# Designing a minibinder against a DUF1844 protein

Our target is a bacterial DUF1844 domain-containing protein.

Target sequence: MDTPETEAAPLPEINFASFIFSLSTTAMYHFGDFPDPVTKESQRNLPAAKQTIDILSILKTKTEGNLDEQEKQMLDGILYELRMRFIKEMTNP

Starting binder: SKKKEILKKLREYLISQLEIYKSIIEYLLNDDDDDALKAYIRLYKFVFGVDDDDDTVKKYIISLFEAQIDFSLELLDELDKELDDD

Co-folded model of the target and the binder:
């Protein structure tokens, strides 16, 4: 009997959650969170991070009343975290 | 033309996003134990409601961005056909 579940990790669907997570990752990249492990260079770009946060804010406004509870809490939590991080970055040039 | 100019800008945007996704995967595969990585894994667990160990969650994140890369490559292929057609 060799019918294991077909994967160690199922391929995630392209849906609202994965889209929002990808945008949050793009913002984190622009904060410099993923430096090159060899050169140690990072791609810090605070204007791009703010642009990404603004996109998420537009999505929150345009999706109001159309998200389930999990989607709403996810988007609100991500926006809170990214906005707090942006303030921290503005005070630490 | 104006349409071609817009399509070229969209192509540049998609390429830049692909490079970001590949960088994230590369970072996750190097398995450094730093605070930014731990916070990023915790964010994924919160967002998707999973309670797996960190190595398993890294595989979930890699799979997510592999899917995003595949989708973006399909879009780039379609854009290249449009830009190649005069």
């Amino acid at each position: 009997m060799d019918t294991p579940e077909t994967e160690a990790a199922p391929l995630p669907e392209i849906n609202f959650a994965s889209f929002i997570f990808s945008l949050s990752t793009t913002a984190m990249y622009h904060f410099g969170d993923f430096p090159d492990p060899v050169t140690k260079e990072s791609q810090r770009n605070l204007p791009a991070a703010k642009q990404t946060i603004d996109i998420l804010s537009i999505l929150k406004t345009k999706t109001e009343g159309n998200l389930d509870e999990q989607e709403k809490q996810m988007l609100d939590g991500i926006l809170y975290e990214l906005r707090m991080r942006f303030i921290k970055e503005m005070t630490n040039p | 033309s104006k349409k071609k100019e817009i399509l070229k800008k969209l192509r540049e945007y998609l390429i830049s996003q692909l490079e970001i996704y590949k960088s994230i995967i590369e970072y996750l595969l190097n398995d450094d134990d730093d605070d930014a990585l731990k916070a990023y894994i915790r964010l994924y667990k919160f967002v998707f409601g999973v309670d797996d160990d960190d190595d398993t969650v890294k595989k979930y994140i890699i799979s997510l961005f592999e899917a995003q890369i595949d989708f973006s490559l399909e879009l780039l292929d379609e854009l290249d056909k449009e830009l190649d057609d005069d």

All the structures here are computed, and every change in binding is a model's judgment of a predicted interface, not a measurement.

## Helix 1 and the face around target Phe21

Round 1 is Q17E, on the binder's first helix, where Gln17 hydrogen-bonds to target Thr26. The swap is predicted to be neutral. Glutamate makes no lasting contact, which suggests that this bond contributes little. The starting design remains our parent, the design to beat.

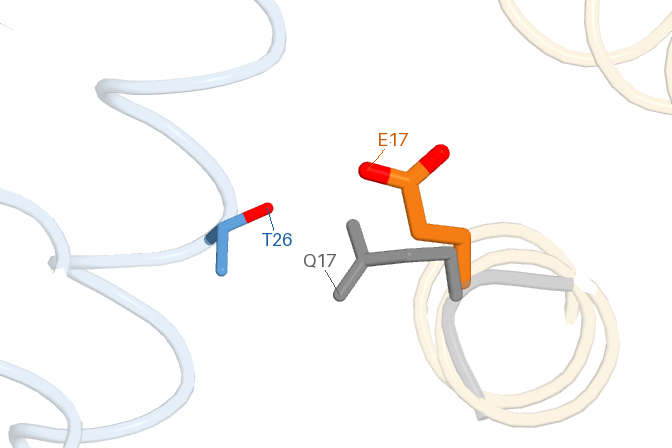
Q17E beside target Thr26, with the old side chain gray, the new one orange and target residues blue. The close-ups each come from a single predicted structure, whose polar contacts are dashed; the text follows the consensus of the predictions, so the two can differ.

In round 2 we try I24N+F46L+S63I. Binder Ile24 rests against target Thr25 and Phe34, while Phe46 grazes target Gln73 and Ser63 grazes target Pro12. We get a predicted loss and keep the parent. The model cannot place this variant reliably. Polar asparagine may suit the phenyl ring poorly, but we can't separate the swaps.

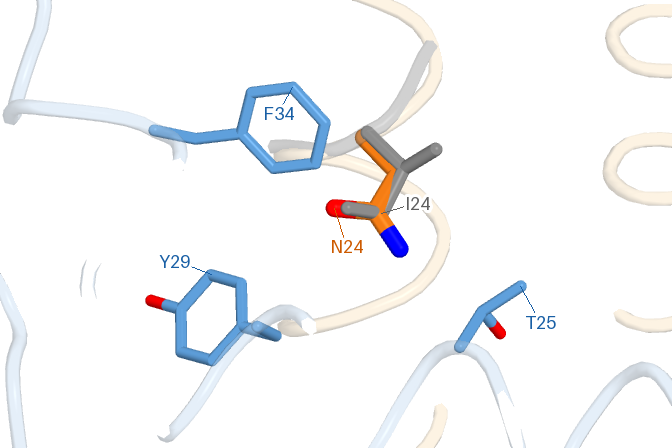
I24N with target Thr25, Tyr29 and Phe34.

Round 3 brings Y21H+L43P+L64I+F65K. Binder Tyr21 only brushes target Ser22. Binder Leu43, Leu64 and Phe65 all press on target Phe21, with Leu64 also reaching target Pro12, and Phe65 target Ser22 and Thr25. The set is predicted to be strongly deleterious, and we drop it. With no dependable pose, we can only infer why: proline may disrupt helix 2, and lysine brings charge into a hydrophobic cluster.

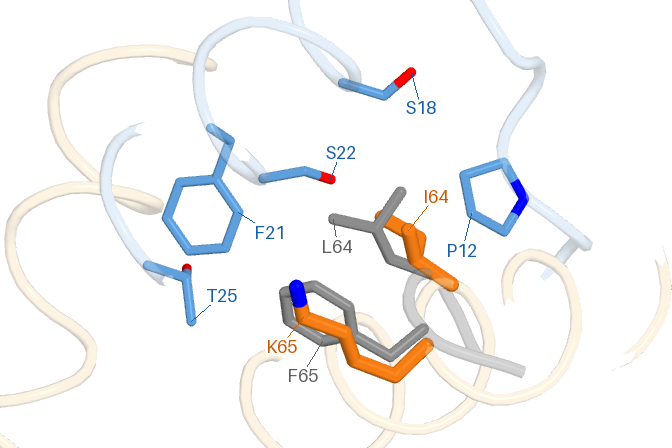
F65K and L64I, overlaid on the parent's pose, with target Pro12, Ser18, Phe21, Ser22 and Thr25.

Round 4 takes S63I alone, on helix 3, where the serine just reaches target Pro12. Predicted binding holds level, so the parent stays. Isoleucine does settle against the proline, apparently to little effect. This points toward the other swaps as the trouble in round 2.

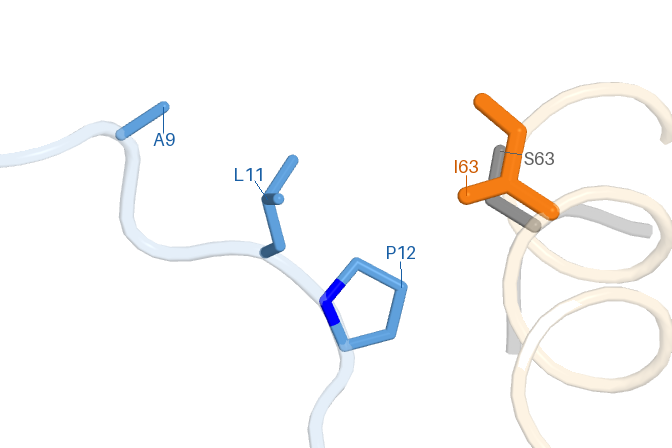
S63I with target Ala9, Leu11 and Pro12.

For round 5, we have Y21H+I24V+A39R. Binder Tyr21 skims target Ser22, Ile24 meets target Thr25 and Phe34, and Ala39 has no regular partner. The combination is predicted to improve binding and becomes the parent. Valine keeps Phe34, while neither histidine nor arginine engages the target steadily. The contacts don't explain this gain.

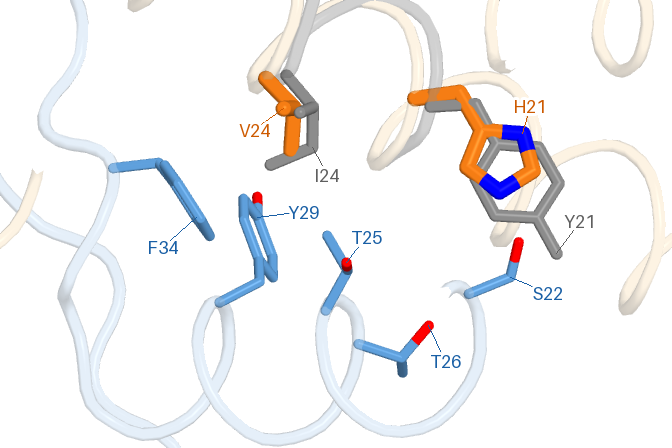
I24V and Y21H with target Ser22, Thr25, Thr26, Tyr29 and Phe34.

Round 6 is V24F+Y27W+L43I. Binder Val24 and Tyr27 lie against target Phe34, Tyr27 also meets target Pro35, and Leu43 sits on target Phe21. The result is a large predicted loss, and the swaps are discarded. Phe24 reaches target Thr25 and Phe34, Trp27 keeps only Phe34, and Ile43 stays on Phe21. Binder Ser23 and Leu64 pick up target Pro37 and Ser18, respectively. But look at binder Tyr40: it loses both target Phe34 and its hydrogen bond to target Thr25. The larger rings may be crowding it out.

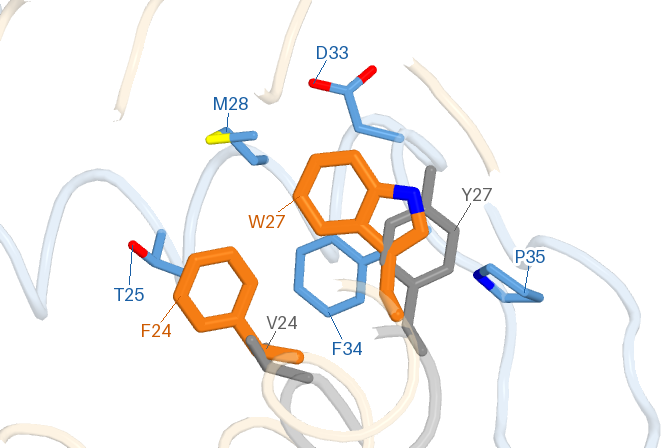
Y27W and V24F with target Thr25, Met28, Asp33, Phe34 and Pro35.

## The rim and the target loop around Asp36

Round 7, K38Q, removes a charge from helix 2 at a position with no steady target partner. It is predicted to be neutral, and we leave it behind. Glutamine finds no partner either, which probably explains the indifference.

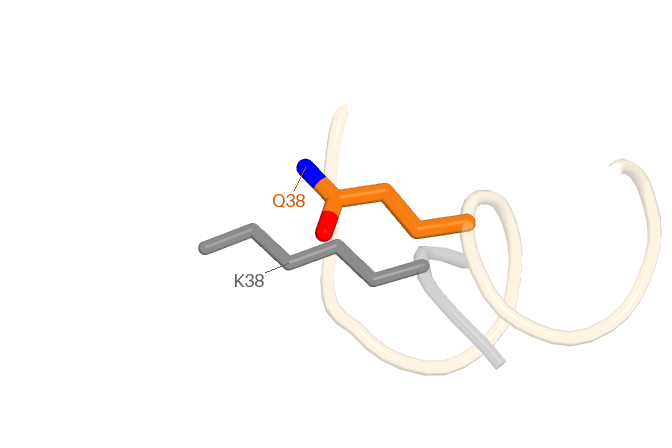
K38Q, with no target residue near enough to draw.

In round 8, A67N replaces a helix 3 alanine that stands clear of the target. Predicted binding is essentially unchanged, as is our parent. Asparagine just brushes target Pro12, presumably too lightly to matter.

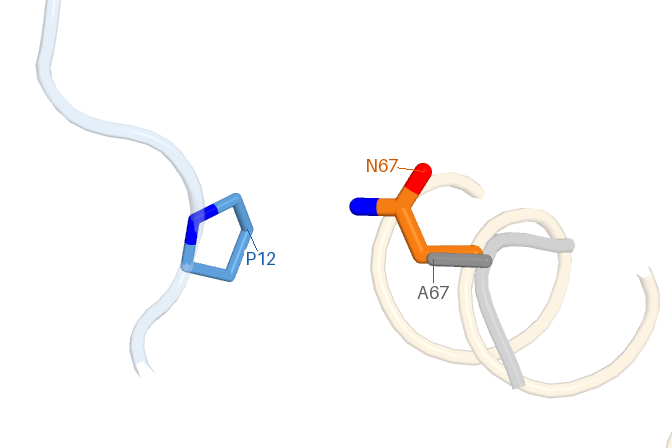
A67N beside target Pro12.

Round 9 combines Q17E+E26K+Q68L+F71A. Binder Gln17 and Gln68 hydrogen-bond to target Thr26 and Ser22, respectively. Binder Glu26 leans on target Pro37, and Phe71 has no consistent contact. Together they are predicted to be beneficial, giving us a new parent.

Lys26 keeps Pro37 and forms a salt bridge with target Asp36. Leu68 trades the hydrogen bond for nonpolar contact with target Ile14. This time Glu17 both bonds to Thr26 and lies against it. Ala71 stays out of contact, while binder Leu64 gains target Ser18. Reversing the charge beside an aspartate and pairing leucine with isoleucine are both plausible reasons, though neither is tested alone.

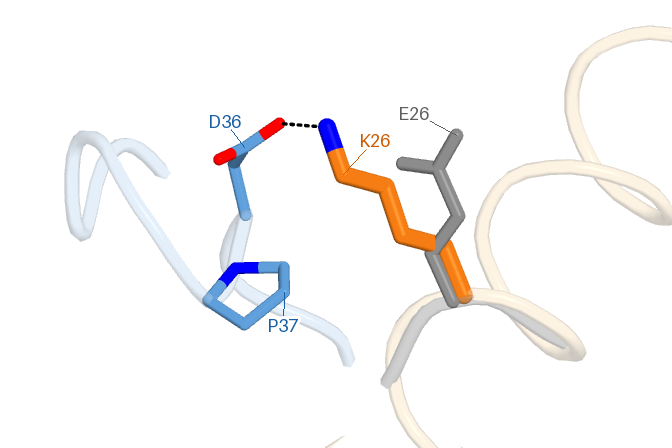
E26K with target Asp36 and Pro37.

## The central contacts and target Tyr29

Round 10 is E17A+K26R+Y40R+F65W. Binder Glu17 holds target Thr26, and Lys26 holds target Asp36 and Pro37. Binder Tyr40 spans target Phe21, Thr25, Met28 and Phe34, hydrogen-bonding to Thr25, while Phe65 covers target Phe21, Ser22 and Thr25. These swaps are predicted to impair binding severely, so the parent stands. No trustworthy pose emerges. Arginine at 40 would put charge on a largely nonpolar surface, and tryptophan may be too bulky at 65, but both are inferences.

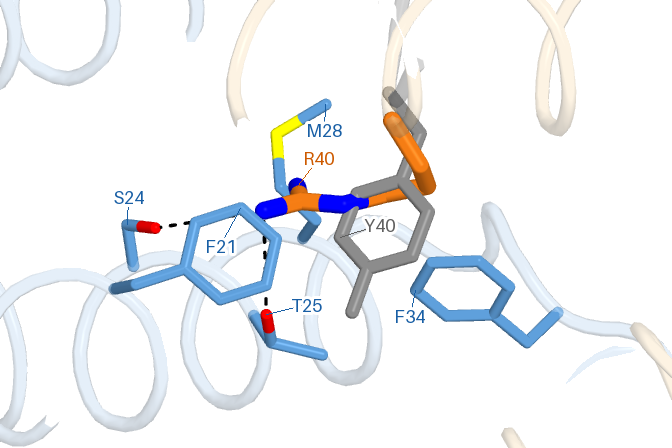
Y40R with target Phe21, Ser24, Thr25, Met28 and Phe34.

With round 11 comes I20V+V47L+F48Y. Binder Ile20 touches target Thr26 and Tyr29. On helix 2, Val47 nestles among target Ala17, Phe21, Met74 and Ile78, and Phe48 meets target Ala17, Ser18 and Phe21. This is predicted to be deleterious, and we pass on it. Val20 keeps its partners, but Leu47 retains only Phe21 and Met74, and Tyr48 only Ser18. The site seems sensitive to shape, even when the chemistry is similar.

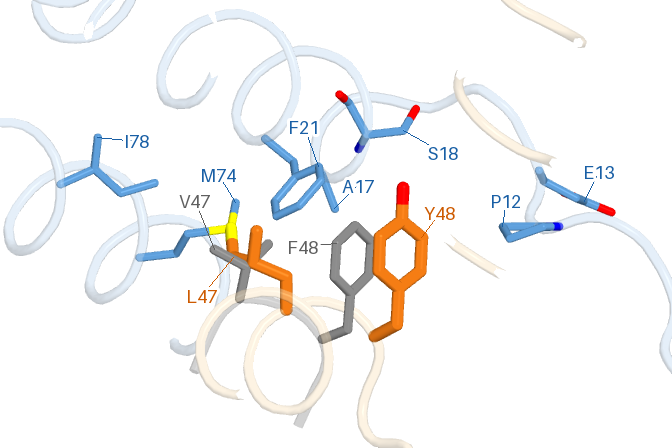
V47L and F48Y with target Pro12, Glu13, Ala17, Ser18, Phe21, Met74 and Ile78.

Round 12 is S23K, at a helix 1 serine that now hardly reaches target Tyr29. Here we see a predicted gain, and we carry it forward. Lysine lies along Tyr29 and hydrogen-bonds to it, likely because it offers a long hydrocarbon stem with a polar tip. The gain comes even though binder Ile20 lets go of target Thr26, and binder Ile61 of target Phe21.

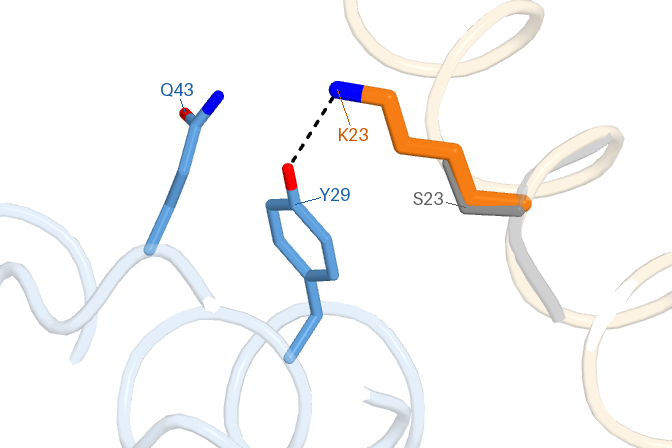
S23K with target Tyr29 and Gln43.

## Helices 2 and 3, from surface to center

Round 13, A36G, trims a helix 2 alanine that has no regular target contact. The swap is predicted to be neutral and isn't kept. Glycine makes no contact either, so the methyl group appears dispensable here.

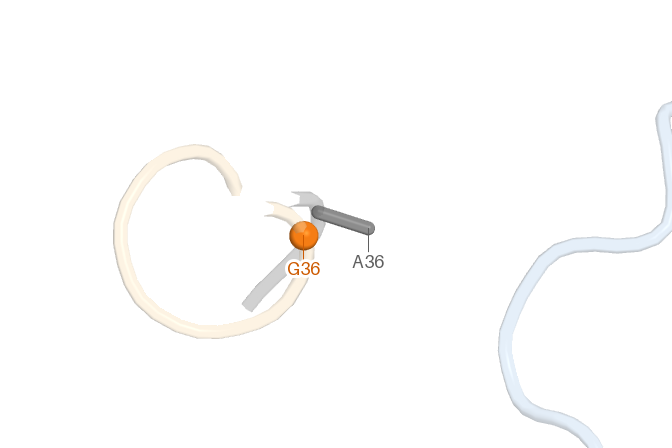
A36G, with no target residue within drawing range.

Round 14 tries K59Q on helix 3, where the lysine doesn't engage the target. Predicted binding scarcely moves, and we keep the lysine. Glutamine also stays unpaired, suggesting this position lies outside the interface.

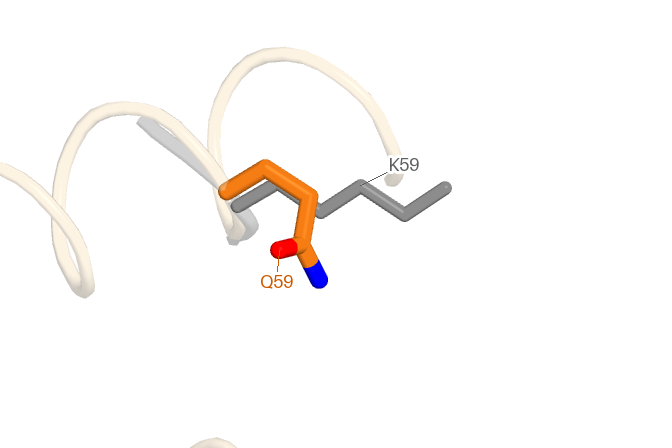
K59Q, with no nearby target residue to show.

In round 15 we make N30A+Y40L+D52N. Binder Asn30, in a loop, touches target Pro37, and Asp52, in another loop, has no steady partner. Binder Tyr40 still covers target Phe21, Thr25, Met28 and Phe34 and bonds to Thr25. The set is predicted to be neutral, so the parent is unchanged.

Ala30 keeps Pro37, Asn52 stays free, and Leu40 covers the tyrosine's patch without the hydrogen bond. Binder Ala36 now meets target Asp33 and Phe34, and binder Arg39 forms a salt bridge with Asp33, while binder Phe65 loses target Ser22. These shifts may roughly cancel.

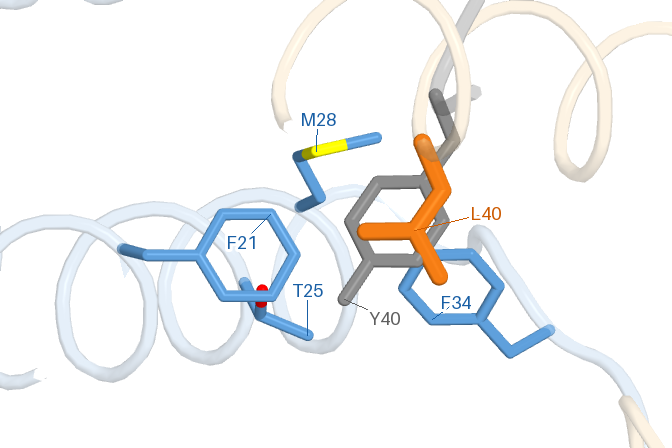
Y40L with target Phe21, Thr25, Met28 and Phe34.

Round 16 is Y40L+A67N+D80K. Binder Tyr40 has those same partners, Ala67 lightly touches target Pro12 and Ile14, and Asp80 stands apart from the target. This version is predicted to impair binding and is set aside. Leu40 and its surroundings shift just as in round 15, Asn67 keeps the light touches, and Lys80 finds no partner. The contacts don't account for the difference, and we can't pin it on any one swap.

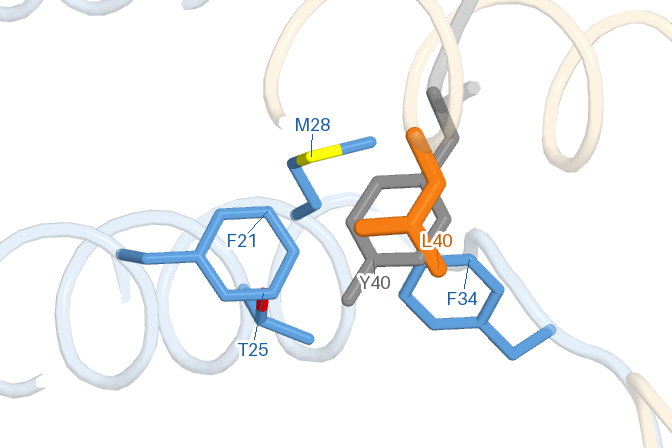
Y40L among target Phe21, Thr25, Met28 and Phe34.

## What this target wants

The best design is the parent from round 12, carrying Y21H+I24V+A39R, then Q17E+E26K+Q68L+F71A, then S23K. Its interface is modelled with confidence, and it shows a large predicted gain over the start.

Final binder: SKKKEILKKLREYLISELEIHKKVIKYLLNDDDDDALKRYIRLYKFVFGVDDDDDTVKKYIISLFEALIDASLELLDELDKELDDD

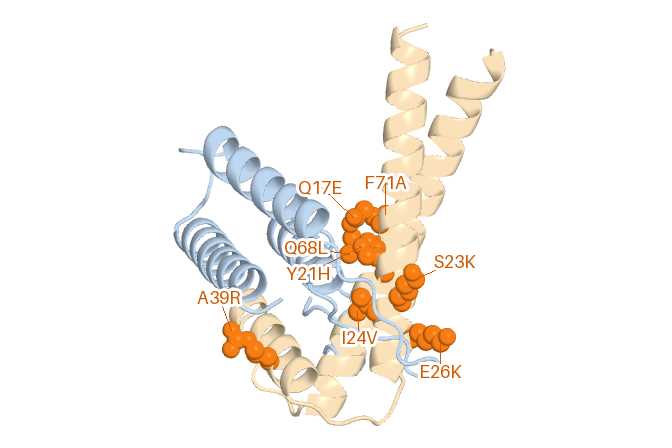
The final complex, with the target pale blue, the binder pale orange and side chains that differ from the start as orange spheres.

The predictions favor a closely fitted hydrophobic center. Binder Tyr40, Leu43, Tyr44, Val47, Phe48, Leu64 and Phe65 surround target Phe21, with Val47 extending to target Met74 and Ile78. Position 40 appears to need broad nonpolar coverage. Leucine can supply that in one setting, so the tyrosine's hydrogen bond may be optional. Beside target Phe34, the favored pairing is a compact binder Val24 with Tyr27.

At the rim, the predictions favor binder Lys23 against target Tyr29, the only gain traced to a single swap. Binder Lys26 facing target Asp36 and binder Leu68 on target Ile14 also belong to the best design, though they share the credit with their companions.

What should we avoid? Predicted losses accompany charge at binder positions 40 and 65, proline in helix 2, asparagine at 24, larger rings at 24 and 27, and reshaping at 47 and 48. Each appears only in combination, so these are cautions rather than proven causes. The single swaps tried at peripheral binder positions 36, 38, 59, 63 and 67 leave predicted binding about where it was.